The starting design was a 64-residue minibinder that laid two helices against a bacterial peroxiredoxin, an enzyme that reduces peroxides.

Target sequence: MGFKRHATAHWEGNLETGQGRMSTPQSGLFDGTRYSFKTRFGDEKGSNPEELLAAAHAGCYSMALSFILQNAGHTAERIDTRADVQMEMSPGPHATGVHLTVSAKVPGISAEEFAGFAENAKENCVISKALGIPVTMDATFG

Starting binder: MSEGESESEYREMLDAMINLFERIVRRIDEMIAETDDPAMKAFMRAARWLVEEALDLLREMRES

The two are predicted to dock like this:
Amino acid sequence: MGFKRHATAHWEGNLETGQGRMSTPQSGLFDGTRYSFKTRFGDEKGSNPEELLAAAHAGCYSMALSFILQNAGHTAERIDTRADVQMEMSPGPHATGVHLTVSAKVPGISAEEFAGFAENAKENCVISKALGIPVTMDATFG
Amino acid sequence: MSEGESESEYREMLDAMINLFERIVRRIDEMIAETDDPAMKAFMRAARWLVEEALDLLREMRES
Repeated sequence: MGFKRHATAHWEGNLETGQGRMSTPQSGLFDGTRYSFKTRFGDEKGSNPEELLAAAHAGCYSMALSFILQNAGHTAERIDTRADVQMEMSPGPHATGVHLTVSAKVPGISAEEFAGFAENAKENCVISKALGIPVTMDATFG
Repeated sequence: MSEGESESEYREMLDAMINLFERIVRRIDEMIAETDDPAMKAFMRAARWLVEEALDLLREMRES
């Protein structure tokens, strides 16, 4: 039987000039820890290494959405991403799926436009493409 | 789980995650090599950097 771990990410602005924060609430390894295109990813250790996969995915997704919005001429005021990684321990520890829960505040677009950008970001997130496991998503505008 | 099993499972999980992140980095490098768009390359390098920072942390946790 598997188990789940999760992480969240928050992003503001365009890819290269924006900034984000990420958290791993279950372990506390990241607690609003700042990250950006040009700065270091978090600096604390934790007891749940699988949470780093969730954090990387949530962070990558948030950057992907910011990038896609920027290319369409929009700047997110806020993106919040939660990644829930499903883990299995047999035949050894491995990830079998990821569910993303995304919300964003983006001036100048409609909820329908946002849904399209969010889906595009899921399909084109570098980590989603690299994982080779199912990725599902719930996206909420506002 | 017993404390002994938990330590062994923790190390096994660390090893599995390190291996996964190393594979992700290799996959991203392949994607960068296949991409001609400079803006897309820059995005891929940012994602790669994020994964590499997490990988460095995992390695530090493994050596502790």

The interface was mostly nonpolar. On the binder's first helix, Met13, Met17, Leu20 and Phe21 covered the surface around target Pro49 and Leu53, while later turns reached target Val126 and Ala130. The second helix ran back from target Phe67, past Phe41, to Pro49. All structures and outcomes described here were computed, and none was confirmed by experiment.

## Step 1: A16R

Ala16, on the binder's first helix, rested against target Pro93. With arginine in its place, the design was predicted to bind worse than the start. The variant could not be placed reliably, but a long, charged side chain probably suited this small nonpolar contact poorly.

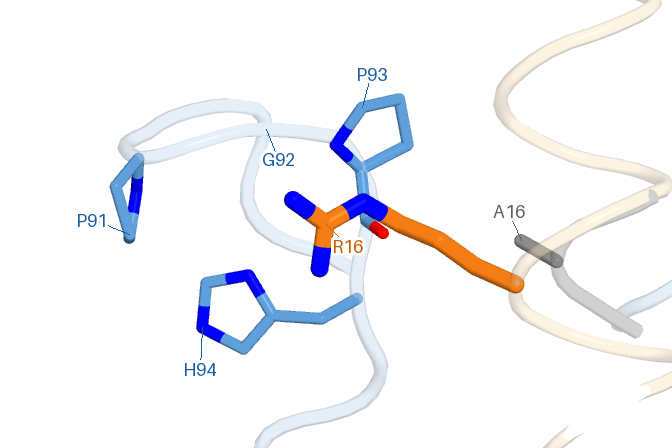
A16R beside target Pro91, Gly92, Pro93 and His94, with the old side chain in gray, the new one in orange and target residues in blue. Dashes in these pictures mark polar contacts in a single prediction; only those that persist from model to model count as bonds in the text.

## Step 2: M61N

Near the end of the second helix, binder Met61 touched target Pro49. Changing it to asparagine weakened predicted binding and left the new contacts uncertain. A shorter, polar amide would plausibly cover the proline ring less well than methionine had.

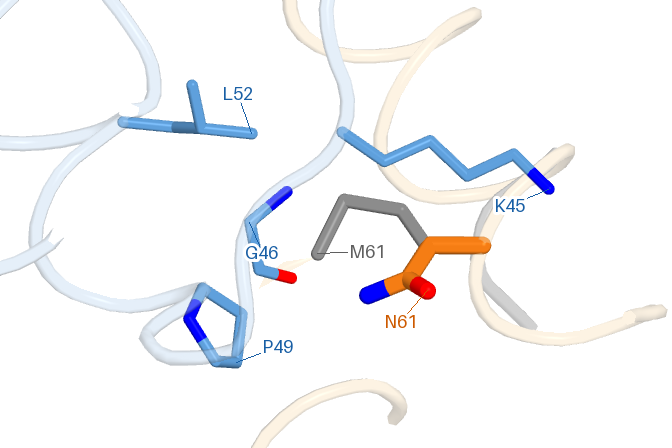
M61N overlaid on the earlier design's pose, near target Gly46, Pro49 and Leu52.

## Step 3: A39R

Arginine replaced Ala39, a second-helix residue that only grazed target Phe67. Predicted binding was about the same, and the starting design remained the current lead. The arginine lay against Phe67 and formed a hydrogen bond to target Asn71. The cost of ordering and partly dehydrating a flexible side chain may have offset those gains.

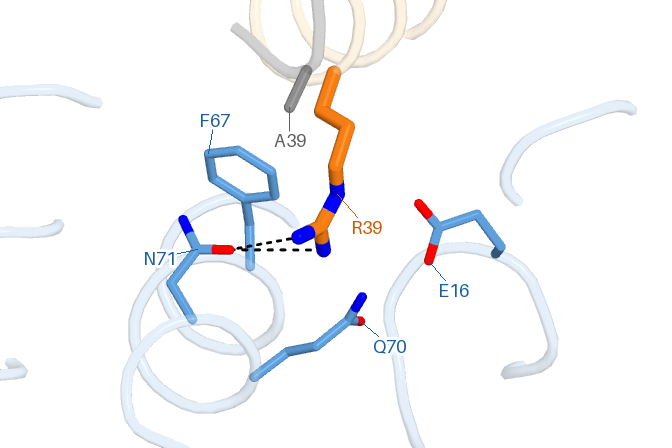
A39R with target Glu16, Phe67, Gln70 and Asn71.

## Step 4: L58F

Binder Leu58, on the second helix, sat against target Pro49 and Leu52. Phenylalanine there made the design less likely to bind, by the model. No dependable pose emerged, though the broad, rigid ring may have fitted badly in a space that suited leucine.

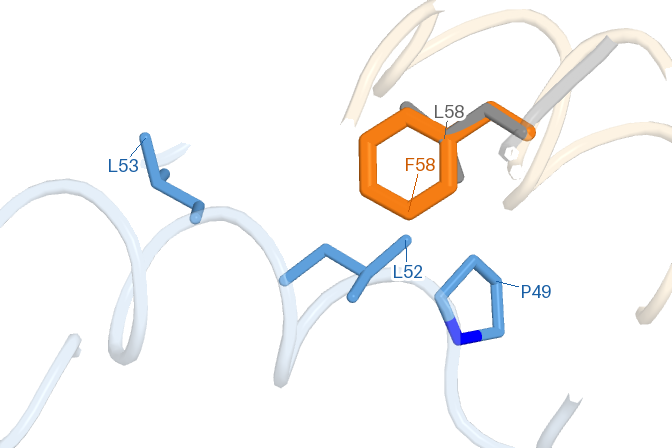
L58F laid onto the earlier design's pose, with target Pro49, Leu52 and Leu53.

## Step 5: L58P

The same leucine, in contact with target Pro49 and Leu52, was next changed to proline. This was predicted to impair binding, and the geometry of the complex was uncertain. Proline lacks the backbone NH that a helix uses for hydrogen bonding, so it probably disturbed the helix as well as shortening the side chain's reach.

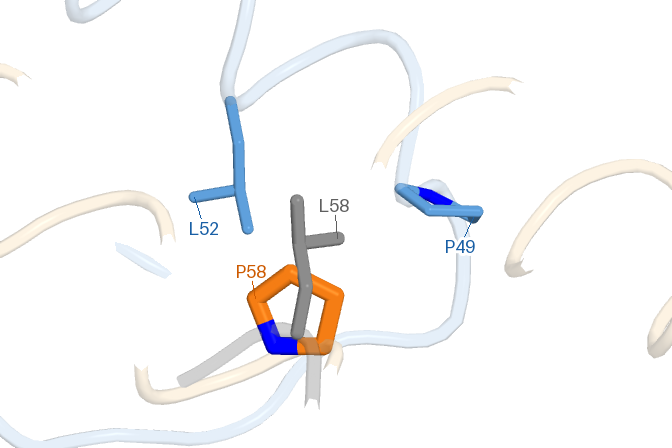
L58P superimposed on the earlier design's pose, beside target Pro49 and Leu52.

## Step 6: A54R

Ala54, on the binder's second helix, touched target Phe41 and was changed to arginine. The variant was predicted to bind worse. Its contacts could not be assigned with confidence, but the surrounding target residues were nonpolar and would likely have offered a buried charge no partner.

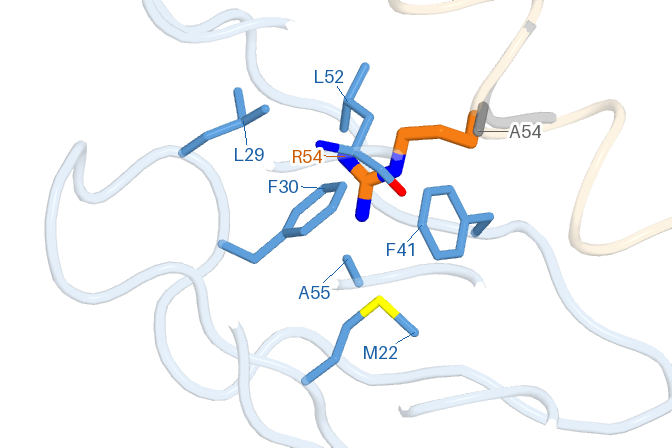
A54R overlaid on the earlier design's pose, among target Met22, Phe30, Phe41 and Leu52.

## Step 7: Y10W

Early in the first helix, binder Tyr10 leaned on target Pro49. Tryptophan in its place left predicted binding essentially unchanged and was not kept. Either aromatic ring might cover a proline, although the variant's placement was too uncertain to show this.

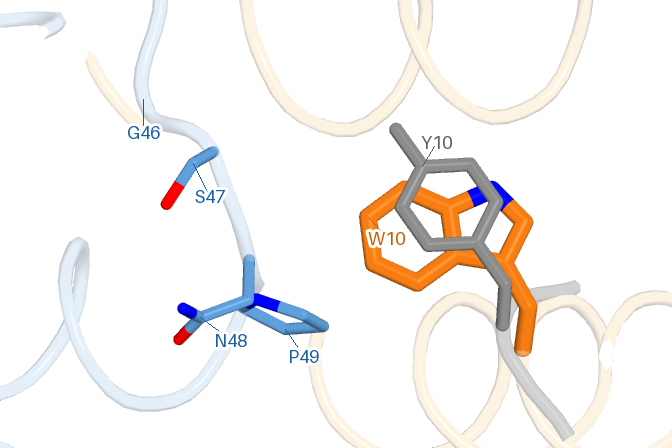
Y10W near target Gly46, Ser47, Asn48 and Pro49.

## Step 8: A54M

Binder Ala54, with its methyl group against target Phe41, was this time changed to methionine. Predicted binding was far stronger, and the variant became the current lead. Met54 kept the Phe41 contact and also reached target Met22, Ala55 and Ala56. Elsewhere, binder Met31 gained contact with target Ala130.

Alanine had apparently left a nonpolar pocket underfilled. Arginine and methionine are both long and flexible, so their opposite outcomes suggested that the extra length paid off when it was hydrophobic.

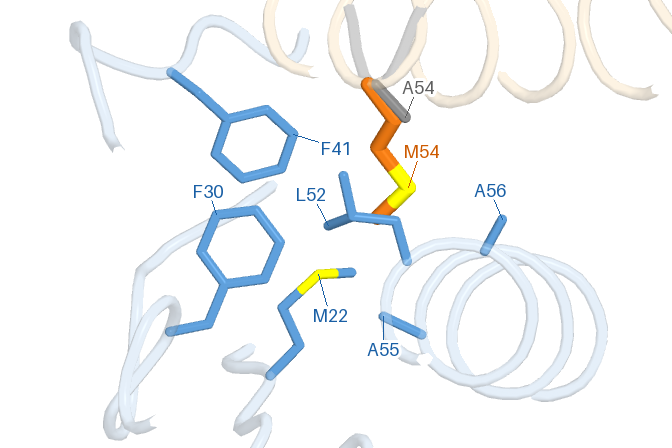
A54M among target Met22, Phe30, Phe41, Leu52, Ala55 and Ala56.

## Step 9: V51L

Leucine replaced Val51, which met target Ile127 from the binder's second helix. The design was predicted to bind far worse than the current lead and had no trustworthy pose. Leucine extends farther from the backbone than valine and may have crowded an already close fit.

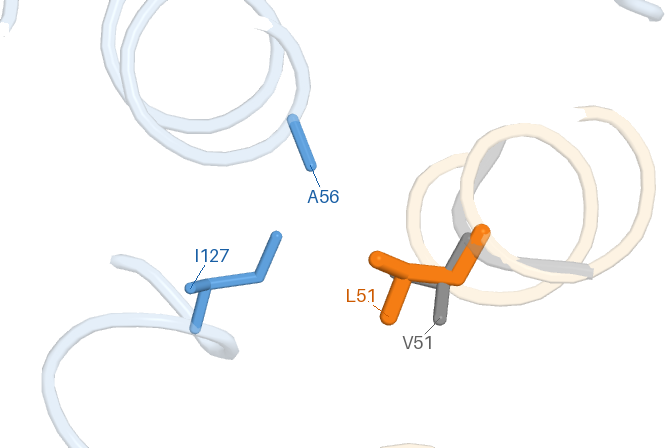
V51L laid onto the earlier design's pose, with target Ala56 and Ile127.

## Step 10: A39I

In the current lead, binder Ala39 rested on target Phe67. Isoleucine there made the design much less likely to bind, by the model. It still touched Phe67, but binder Tyr10 lost contact with target Ser47, and binder Met31 with target Ala130. Since arginine had been tolerated here in the starting design, size alone seemed an unlikely cause. Branching next to the backbone may instead have shifted how the binder sat.

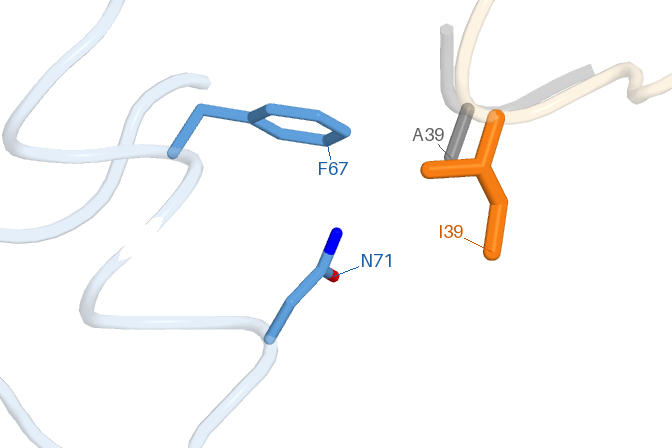
A39I beside target Phe67 and Asn71.

## Step 11: M13F

Met13, on the binder's first helix, nestled among target Phe3, Pro49, Glu50, Met87, Met89 and Pro93. Changing it to phenylalanine was predicted to impair binding severely. The new contacts were uncertain, but a flat ring probably could not follow an irregular pocket as flexible methionine had.

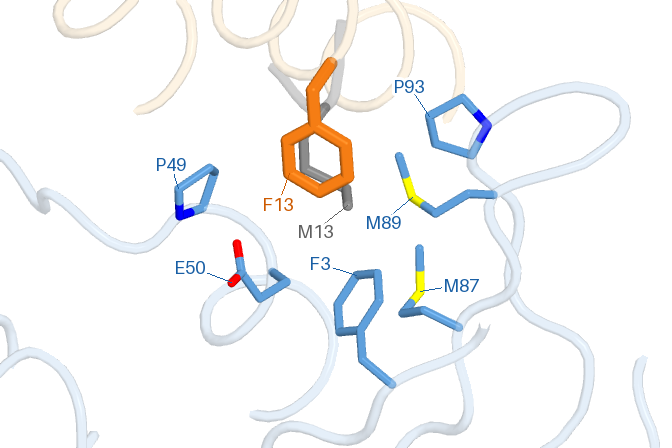
M13F among target Phe3, Pro49, Glu50, Met87, Met89 and Pro93.

## Step 12: L57I

Binder Leu57, on the second helix, now touched target Phe30 and Glu44. With isoleucine there, the design was predicted to bind about as well, and the current lead stood. Ile57 met target Phe41 and Leu52 instead, apparently trading one set of contacts for another of similar worth.

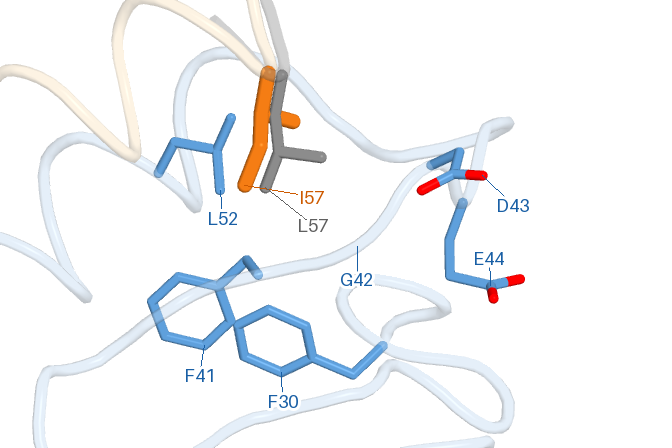
L57I with target Phe30, Phe41, Glu44 and Leu52.

## Step 13: L20D

Aspartate replaced Leu20, which lay on the first helix against target Leu53 and Leu131. Predicted binding was far weaker, with no reliable placement of the binder. The change likely removed hydrophobic packing and put a carboxylate, which is costly to strip of water, against two leucines.

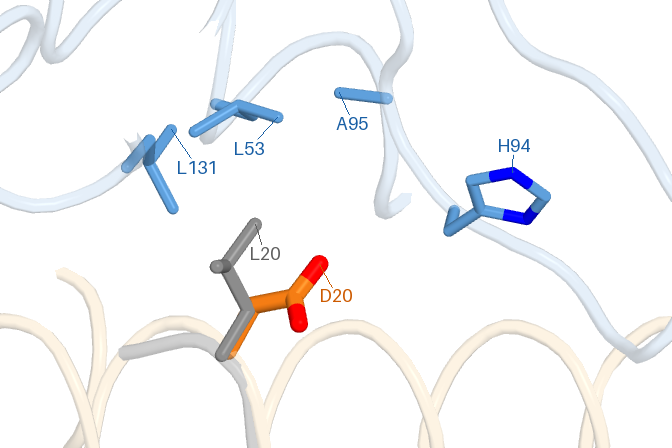
L20D near target Leu53, His94, Ala95 and Leu131.

## Step 14: F43Y

Binder Phe43, on the second helix, was surrounded by target Leu15, Met63, Ala64, Phe67 and Val126. Tyrosine in its place was predicted to improve binding, and the change joined A54M in the current lead. The ring kept all those contacts and added a hydrogen bond to the backbone of target Val126. The gain probably came from the new hydroxyl finding a polar partner without disturbing the packing.

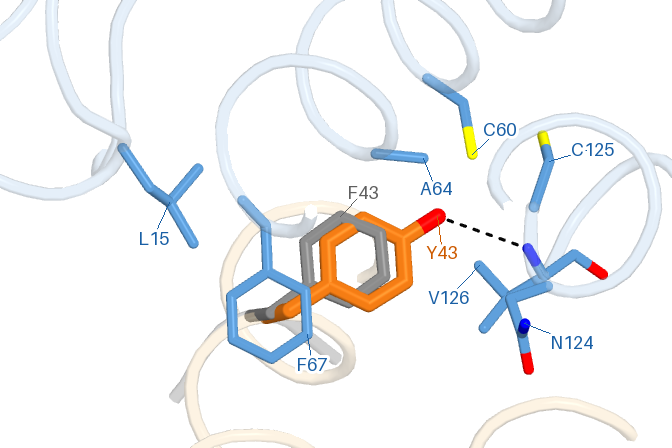
F43Y among target Leu15, Ala64, Phe67, Cys125 and Val126.

## Step 15: E53D

Glu53, on the binder's second helix, lay against target Thr39, Arg40 and Phe41 and hydrogen-bonded to the Phe41 backbone. When it was shortened to aspartate, the design was predicted to bind worse than the current lead. The hydrogen bond survived, but the Thr39 contact went, and binder Leu50 parted from target Tyr35 and Thr39. With the charge unchanged, glutamate's longer reach seemed to be what suited this target loop.

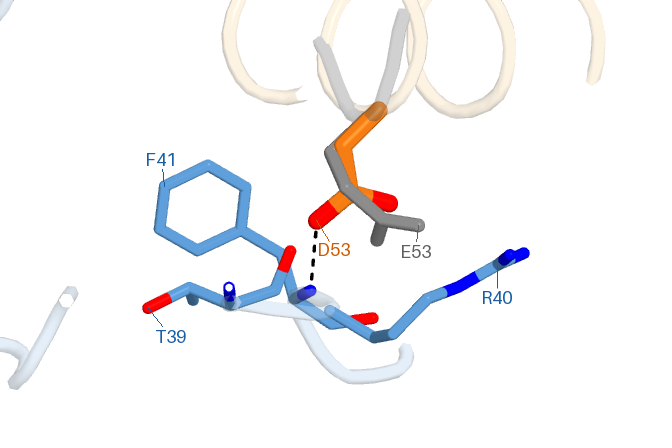
E53D beside target Thr39, Arg40 and Phe41.

## Step 16: M31Y

Late in the first helix, binder Met31 spanned target Val126, Lys129 and Ala130. Tyrosine there made predicted binding much weaker. The pose was too uncertain to reveal why, though a stiff ring may have been unable to settle along this helical surface.

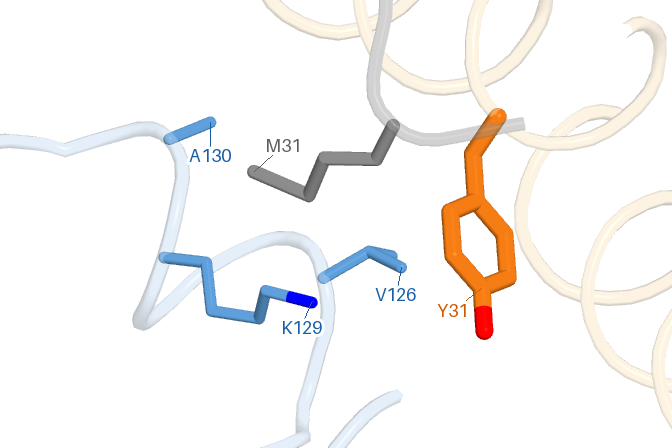
M31Y with target Val126, Lys129 and Ala130.

## Step 17: Y43L

Leucine replaced binder Tyr43, which touched target Leu15, Met63, Ala64, Phe67 and Val126 and hydrogen-bonded to the Val126 backbone. By the model, the variant was far less likely to bind. Leu43 retained only the Ala64 and Phe67 contacts and made no hydrogen bond.

Its neighbors also adjusted. Binder Ala47 settled against target Val126, binder Leu50 exchanged target Tyr35 and Thr39 for Met63, and binder Glu53 lost target Thr39. Both phenylalanine and tyrosine had spanned the pocket, so leucine was probably too small for it.

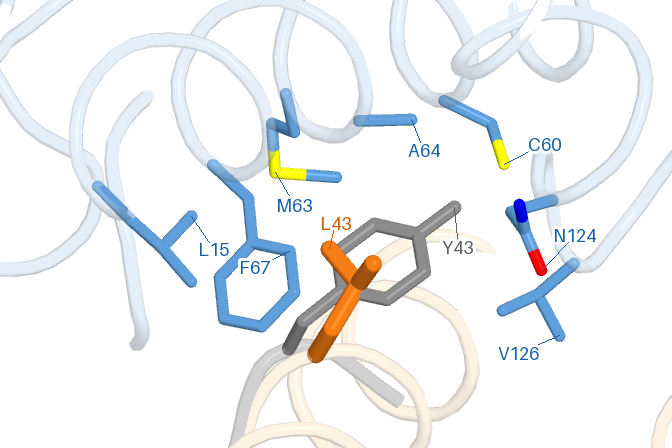
Y43L among target Leu15, Met63, Ala64, Phe67 and Val126.

## Step 18: A47F

Ala47, on the binder's second helix, made only light contact with target Cys60, Met63 and Val126. With phenylalanine there, the design was predicted to bind far worse and could not be positioned confidently. The ring likely collided with the target, a reminder that light contact need not mean spare room.

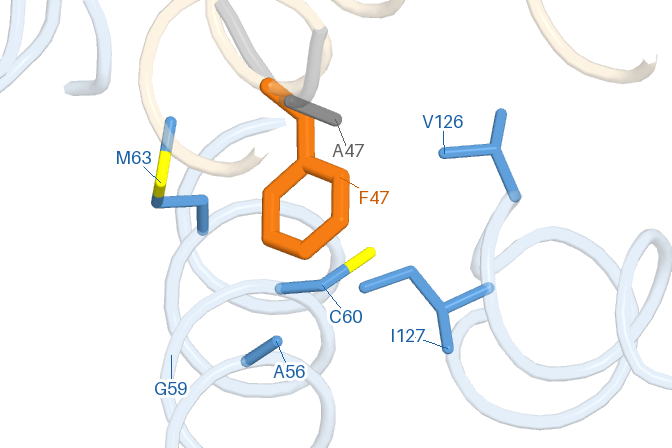
A47F overlaid on the earlier design's pose, near target Gly59, Cys60, Met63, Val126 and Ile127.

## Step 19: E12M

Binder Glu12, resting on target Pro93 from the first helix, was changed to methionine. Predicted binding stayed about level, and the change was not kept. Met12 touched the same proline, while binder Glu60 came close to the like-charged target Asp43. The proline contact appeared to need little more than the carbon chain that both residues supplied.

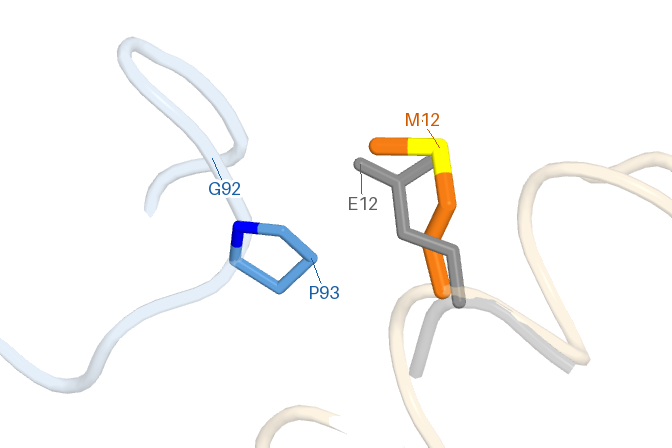
E12M beside target Gly92 and Pro93.

## The resulting design

The best design overall was F43Y/A54M. It was predicted to bind far better than the start, and its interface was modelled with confidence.

Final binder: MSEGESESEYREMLDAMINLFERIVRRIDEMIAETDDPAMKAYMRAARWLVEEMLDLLREMRES

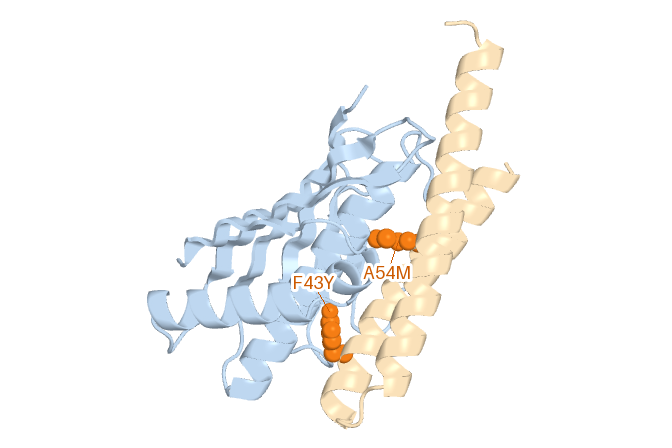
The whole final complex, with the target in pale blue, the binder in pale orange and the changed side chains, Tyr43 and Met54, as orange spheres.

## What the target wanted

The predictions favored a closely fitted, largely hydrophobic face across both binder helices. Position 54 did best with a long, uncharged methionine reaching target Met22, Phe41, Ala55 and Ala56. Position 43 called for an aromatic ring, preferably tyrosine with its hydrogen bond to the backbone of target Val126. Around these, the predictions favored keeping the binder's flexible methionines at 13, 31 and 61, its leucines at 20 and 58, and the full length of Glu53. Binder positions 10, 12 and 57 each accepted the one alternative tried, without gain.

The predictions argued against charge at the nonpolar contacts of binder positions 16, 20 and 54, against rigid aromatic rings at 13, 31 and 58, and against extra bulk at Ala47 and Val51. They also disfavored isoleucine at 39, proline at 58 and a short polar side chain at 61. Added hydrophobic bulk improved predicted binding only where the target appeared to have a pocket ready for it.